# Reading mutations in a minibinder against a Fic family protein

The target, a Fic family protein from Pseudomonadota: MDFSSPLRRCAAAPQIPRLLDVFERDCLAKYMPCRPDLDENLIRAIAVTHVEFILIHPFREGNGRLSRLLADVMAVQAGYVPLDYSSWERNKEAYFAAINQGLNCNYEPMEYWVRQALWT

The starting binder, 75 residues long: EETIKELLKELRELNDEQPGPFMDDLIDRMEDFAEALEEQAKEPESEEERRMRRFFVYILSILIRAMIDRMKRNQ

The predicted pose of the binder on its target:
């Protein structure tokens, strides 16, 4: 699956600079900094932010490092530990399917995987 | 746009005054990523490579600023 057009389902079809502006306003400004008293919202915030970040930009090795760093910062700011991605690595097909559900603005599958990564 | 080095310096100073759990590791990871981007900038780049590097720098700067803002509000 090519991640080249995720916001076309949730917003107007975009060029990359415009997608970055929307990502900052709709994800980062809304969810950063994360607060400790937003436990249910934390899972949603990480899932939406992770999916939208991946869907805005083609897969590359640096993209994976930064997307995980972003998720870990959100978790730590909320009072958790850095995420454990081992279940995502063992279940890559289902993880990629969860990313693709963001094309329909359905983030519940990614929320499942975020919960698996947060639970220590 | 801001220099990543200036932002990381501020974040490190805040963390030194009031260390948080995992903050040293997160800052180290941010510094390592920023160094990799800086080393990439020293080499010849295609336009696509330059666009990608600038995108990563931008996102990293937003992330660092969010951490700084959180630490200042908790002070």

The target's site is largely helical, with a nonpolar surface that includes Leu20, Phe23, Phe53, Leu66, Leu69 and Val73. Its polar residues include Glu24, Arg65, Asp72, Gln77 and, in a loop, His57 and Arg60. The binder meets it with helices 2 and 3 and a loop.

All structures and binding effects here are computed, not measured. Each candidate carries two binder mutations, made on the best design so far.

## 1. I59R and I62V

In helix 3, Ile59 packs against target Phe23 and Leu66, while Ile62 grazes target Glu24 and Leu28. Does the I59R/I62V candidate bind more tightly than the starting design?

Prediction: No, far less tightly, and no reliable pose emerges. Forcing arginine's charge against nonpolar side chains is the likely problem, though I62V may contribute.

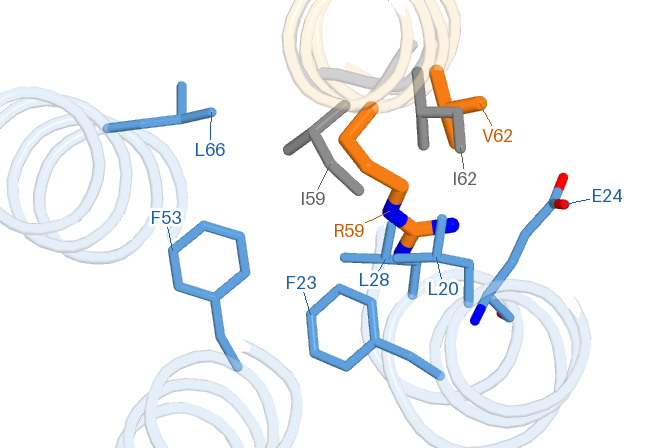
I59R and I62V laid onto the earlier pose near target Phe23, Leu28 and Leu66, with old side chains gray, new ones orange and target residues blue. These views use one predicted model apiece and draw its polar contacts as dashes; the text follows the consensus of the predictions, so the two can differ.

## 2. R29W and R70Q

Arg29, in helix 2, touches target Leu69 and forms a salt bridge with Asp72. Arg70, in helix 3, hydrogen-bonds to the backbone of target Gln77. Is R29W/R70Q worth pursuing?

Prediction: No, it binds much worse, and its placement is uncertain. Tryptophan cannot form the salt bridge, which may explain the loss.

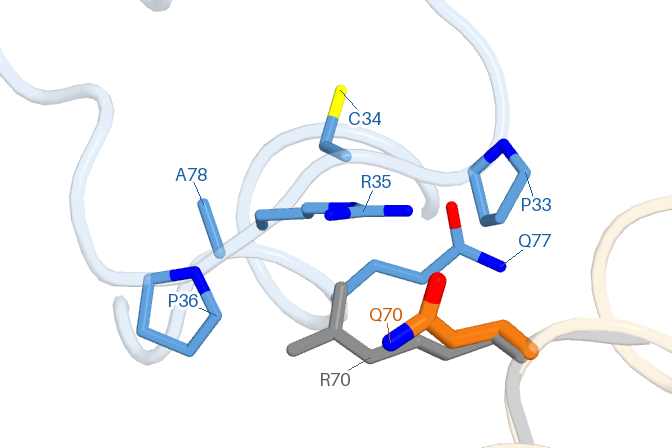
R70Q laid onto the earlier pose, near target Arg35 and Gln77.

## 3. Y58K and I59V

In helix 3, Tyr58 hydrogen-bonds to target Glu24, and Ile59 rests on target Phe23 and Leu66. Does Y58K/I59V at least match the starting design?

Prediction: Yes, and surpasses it. Lys58 forms a salt bridge with target Glu24, while Val59 packs against target Leu28, Leu66 and Leu70. Charge pairing beside a preserved nonpolar contact plausibly helps. Both mutations are carried forward.

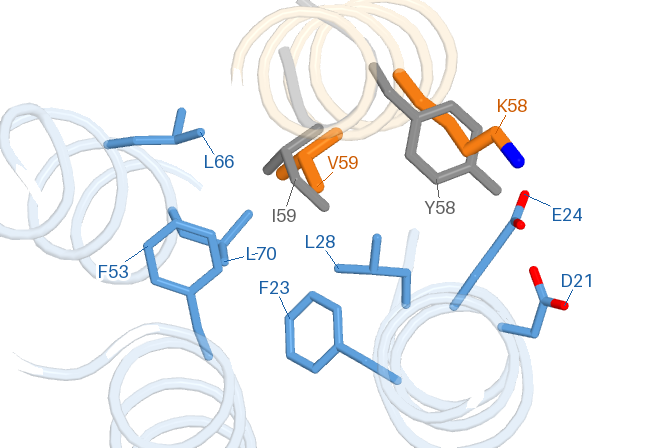
Y58K and I59V beside target Glu24, Leu28, Leu66 and Leu70.

## 4. F33Y and P44L

Phe33, in helix 2, lies against target Arg65 and Leu66; Pro44, in a loop, makes no lasting contact. Are F33Y and P44L worth making?

Prediction: Not for binding; little change is expected. Tyr33 keeps the packing and hydrogen-bonds to the backbone of target Gly62, while Leu44 stays clear. Binder Ala66 loses a backbone hydrogen bond to target Gln77, possibly offsetting any gain.

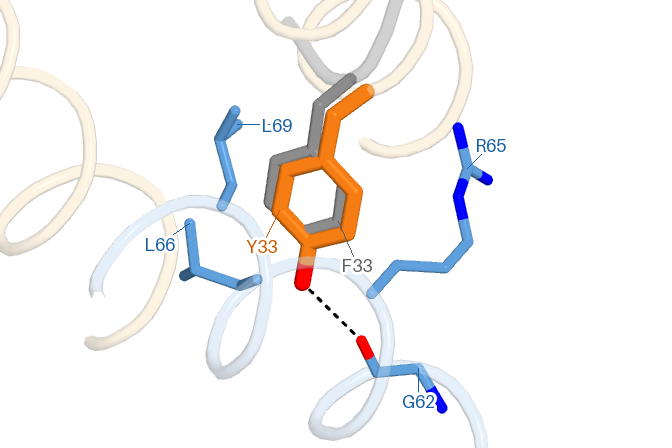
F33Y near target Gly62, Arg65 and Leu66.

## 5. F55Y and L60S

In helix 3, Phe55 nestles against target Leu20, Phe23 and Phe53, and Leu60 brushes target Leu66. Would you expect F55Y/L60S to loosen the binder's hold?

Prediction: Yes, it loosens. Tyr55 trades the target's two phenylalanines for Ile16 and Pro17, keeping Leu20; Ser60 still makes only slight contact. The hydroxyl may suit the aromatic pocket poorly, and serine may weaken the helix.

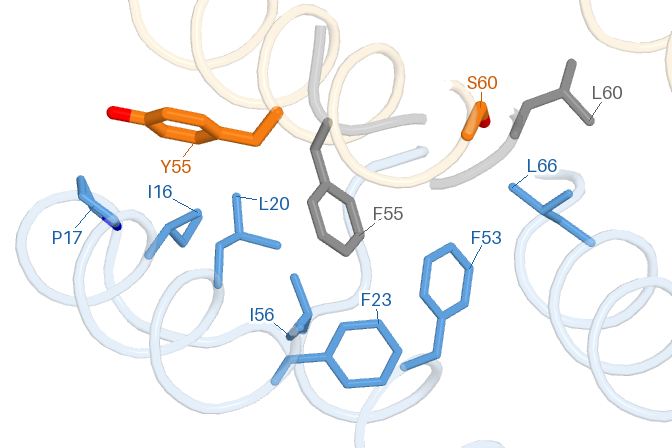
F55Y and L60S among target Ile16, Leu20, Phe23, Phe53 and Leu66.

## 6. M52L and L63N

In helix 3, Met52 touches target His57 and Arg60, while Leu63 sits among target Met32, Leu69, Leu70 and Val73. What do M52L and L63N do to binding?

Prediction: Decline. It is steep, and the model finds no dependable pose. Asparagine's amide probably lacks hydrogen-bond partners in this greasy patch.

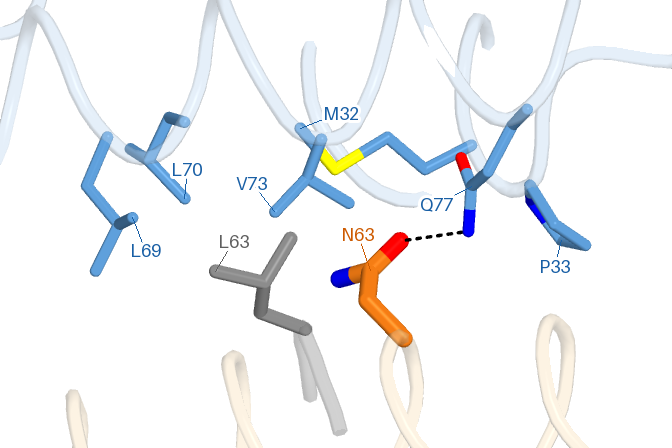
L63N near target Met32, Leu69, Leu70 and Val73.

## 7. F33L and M52L

Phe33 contacts target Arg65 and Leu66, and Met52 contacts target His57 and Arg60. Does F33L/M52L bind more tightly than the best design so far?

Prediction: No, about as tightly. Leu33 retains only target Leu66, and Leu52 keeps both partners. Leucine seems tolerable at either position, pointing to L63N as the main trouble in candidate 6.

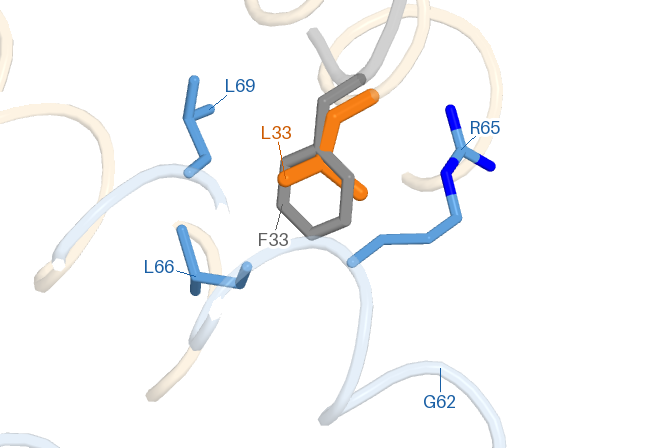
F33L beside target Arg65 and Leu66.

## 8. M52L and F55L

Met52 leans on the target's His57 and Arg60, and Phe55 on its Leu20, Phe23 and Phe53. Is M52L/F55L worth pursuing?

Prediction: No, it binds far worse. Leu55 reaches target Pro17 and Leu20 but neither phenylalanine, and Leu52 only skims the target. Since candidate 7 tolerates M52L, losing the ring at 55 is the likelier cause.

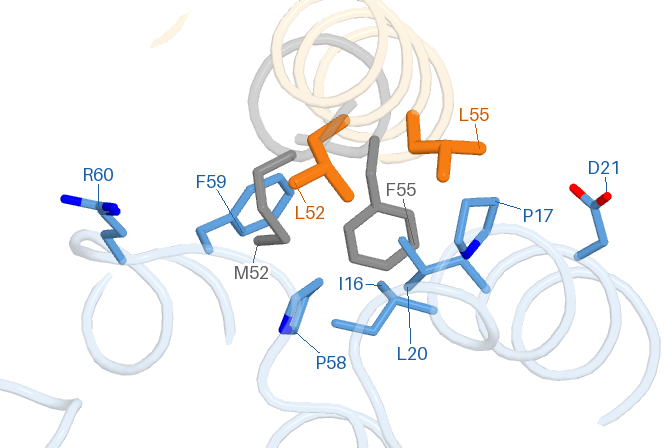
F55L and M52L near target Pro17, Leu20 and Arg60.

## 9. R29P and E48S

Arg29 pairs with target Asp72, and Glu48, in helix 3, with target Arg60. Does R29P/E48S at least match the best design so far?

Prediction: No, it falls short. Both salt bridges vanish and the binder shifts, with Pro29 still on target Leu69 and Ser48 grazing target Ala13 and Ile16. Besides the lost charges, proline may distort helix 2.

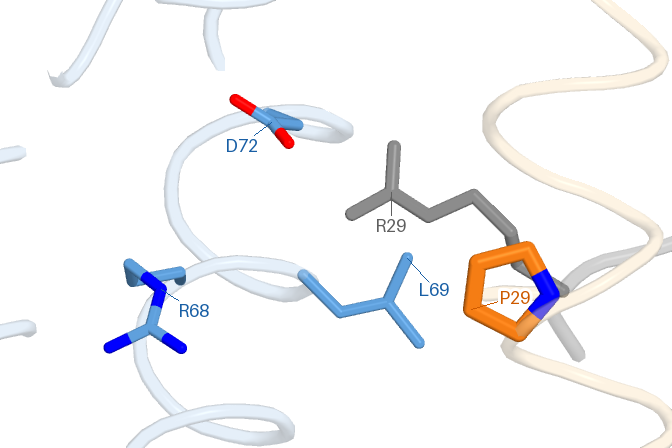
R29P near target Leu69 and Asp72.

## 10. M30A and F33I

In helix 2, Met30 packs against target Leu69, and Phe33 against target Arg65 and Leu66. Are M30A and F33I worth making?

Prediction: Probably, yes; a gain in binding is expected. Ala30 almost withdraws from target Leu69, while Ile33 picks it up and keeps both earlier partners. The smaller pair may fit more snugly, though neither can be credited alone. Both are carried forward.

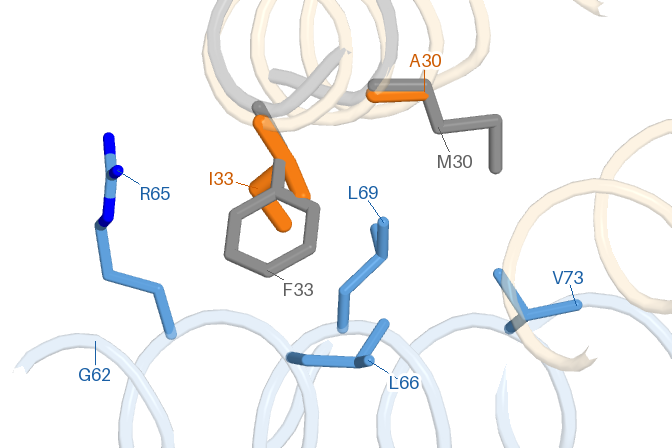
M30A and F33I facing target Arg65, Leu66 and Leu69.

## 11. R29E and M67I

Arg29 bridges to target Asp72, and Met67, in helix 3, touches target Val73. Would you expect R29E/M67I to loosen the hold?

Prediction: Yes, greatly. Ile67 keeps its contact, and Glu29 finds a salt bridge with target Arg65. That apparently cannot make up for losing the original pairing and placing a negative charge near target Asp72.

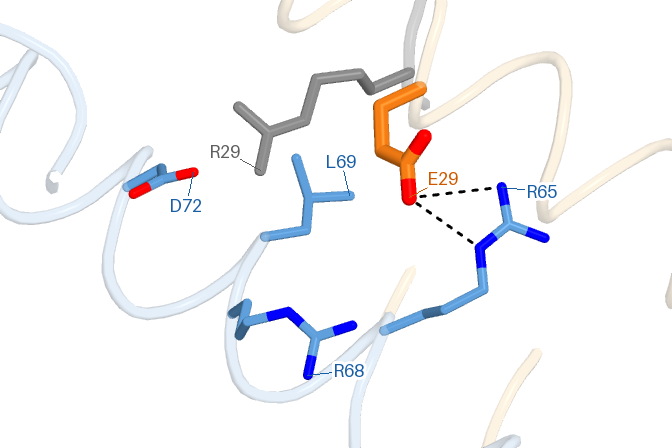
R29E among target Arg65, Leu69 and Asp72.

## 12. F22Y and R29I

Phe22, in a loop, rests on target Val76, Val81 and Pro82; Arg29 meets target Leu69 and Asp72. What do F22Y and R29I do to binding?

Prediction: Decline. Tyr22 loses target Val76, and Ile29 keeps only Leu69, although binder Asp32 gains a salt bridge with target Arg65. All four candidates replacing Arg29 fare worse, suggesting its charge matters.

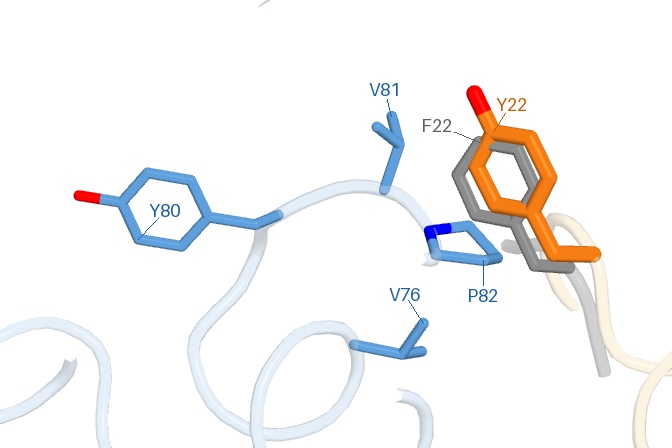
F22Y beside target Val76, Val81 and Pro82.

## 13. F22L and F55H

Phe22 covers target Val76, Val81 and Pro82, while Phe55 contacts target Leu20 and Phe53. Does F22L/F55H bind more tightly than the best design so far?

Prediction: No, less tightly. Leu22 holds only target Pro82. His55 keeps target Leu20 and hydrogen-bonds to His57 but leaves Phe53. The new bond seems insufficient to replace the nonpolar packing lost at both positions.

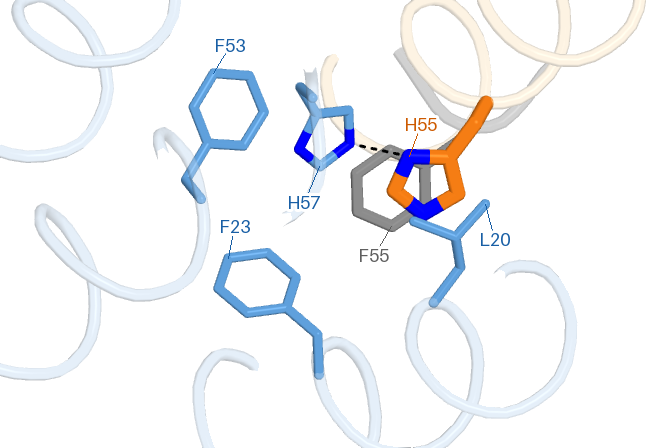
F55H near target Leu20, Phe53 and His57.

## 14. I62M and L63I

Ile62 touches target Glu24, and Leu63 packs against target Leu69, Leu70 and Val73. Is I62M/L63I worth pursuing?

Prediction: Not for binding; it is essentially unchanged. Met62 adds target Leu28, and Ile63 keeps all three partners. These conservative swaps probably preserve the fit.

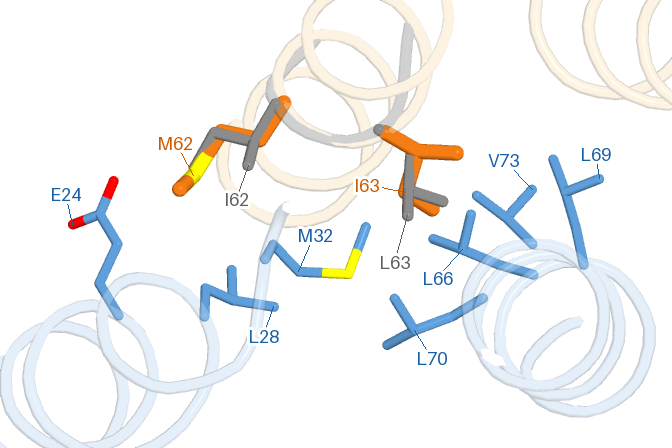
I62M and L63I near target Glu24, Leu28, Leu69, Leu70 and Val73.

## 15. E49D and A66Q

In helix 3, Glu49 grazes target Arg60, while Ala66 touches target Met32 and makes a backbone hydrogen bond with Gln77. Does E49D/A66Q at least match the best design so far?

Prediction: Yes, it roughly matches it, without replacing it. Asp49 forms a salt bridge with target Arg60; Gln66 keeps target Met32 but loses the hydrogen bond. The changes may cancel.

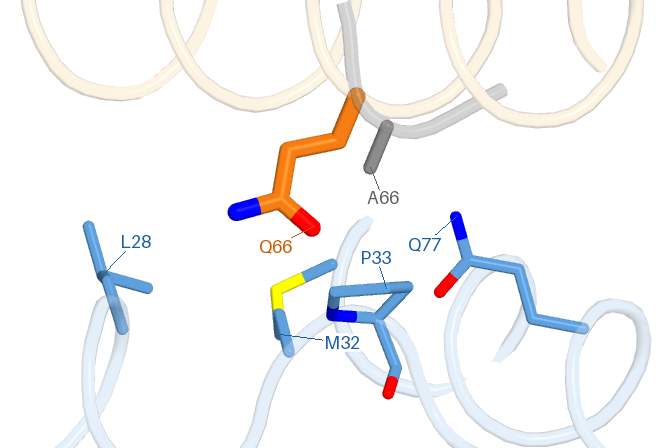
A66Q near target Met32 and Gln77.

## 16. L63F and R70G

Leu63 contacts target Leu69, Leu70 and Val73, and Arg70 bonds to the backbone of target Gln77. Are L63F and R70G worth making?

Prediction: Not for binding; little change is expected. Phe63 exchanges target Leu69 for Leu28, Met32 and Met74, while Gly70 hardly reaches Gln77. Either broader packing compensates, or arginine's hydrogen bond matters little.

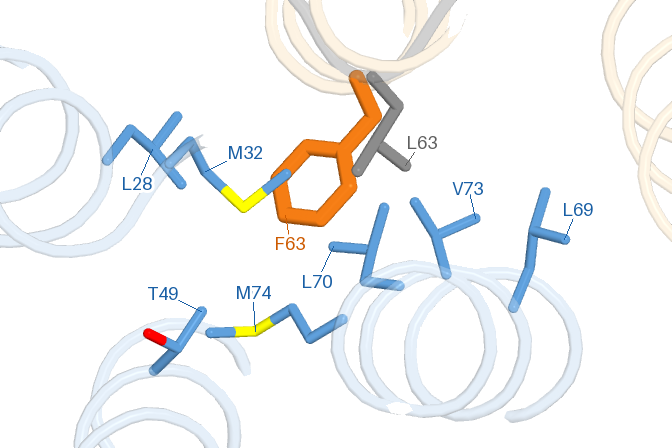
L63F among target Leu28, Met32, Leu70, Val73 and Met74.

## 17. F56Q and R70I

Phe56, in helix 3, lies against target Phe53, His57, Arg60, Asn63 and Leu66. Arg70 bonds to the backbone of target Gln77. Would you expect F56Q/R70I to loosen the hold?

Prediction: No, it tightens it. Gln56 hydrogen-bonds to target Arg60, Asn63 and the Glu61 backbone while still touching Leu66. Ile70 packs against target Val76 and Gln77. An amide probably suits the polar loop better than a ring does, though either mutation could drive the gain. Both are kept.

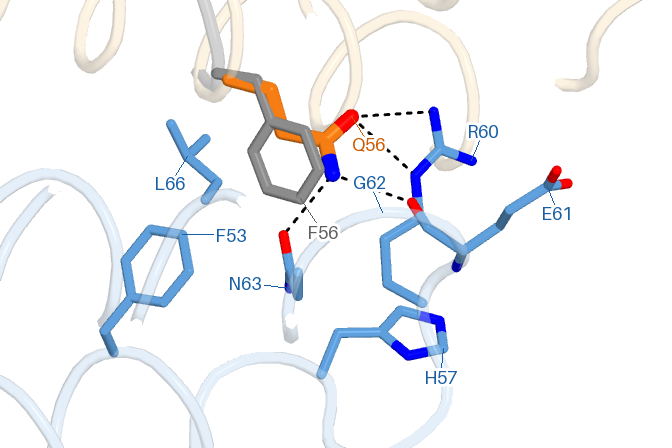
F56Q beside target Arg60, Glu61, Asn63 and Leu66.

## What this target wants from a binder

Candidate 17 is the best overall, combining M30A, F33I, F56Q, Y58K, I59V and R70I. It has a confidently modeled interface and is predicted to bind far better than the starting design.

Its sequence: EETIKELLKELRELNDEQPGPFMDDLIDRAEDIAEALEEQAKEPESEEERRMRRFQVKVLSILIRAMIDIMKRNQ

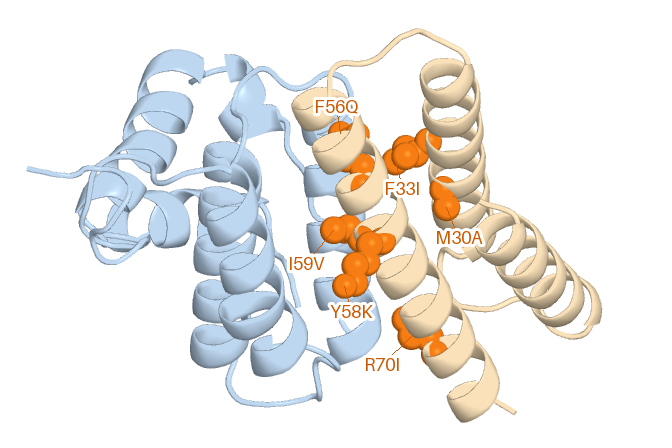
The final complex, with the target pale blue, the binder pale orange and side chains that differ from the start as orange spheres.

Because mutations come in pairs, preferences at single positions remain inferences. The predictions favor a nonpolar center on the binder: Phe55 against target Leu20, Phe23 and Phe53, a compact aliphatic residue at 59 against target Leu66, and leucine, isoleucine or phenylalanine at 63 against target Leu70 and Val73. Flanking it, they favor Ile33 paired with Ala30, Ile70 against target Val76, and possibly retaining Phe22.

Around this center, they favor matched polar partners: Arg29 for target Asp72, Lys58 for target Glu24, and Gln56 for the target's Arg60 to Asn63 stretch. They disfavor replacing Arg29 or Phe55, and burying a charge at 59 or an amide at 63. An added hydrogen bond or salt bridge does not by itself ensure a predicted gain, especially when an existing contact is lost.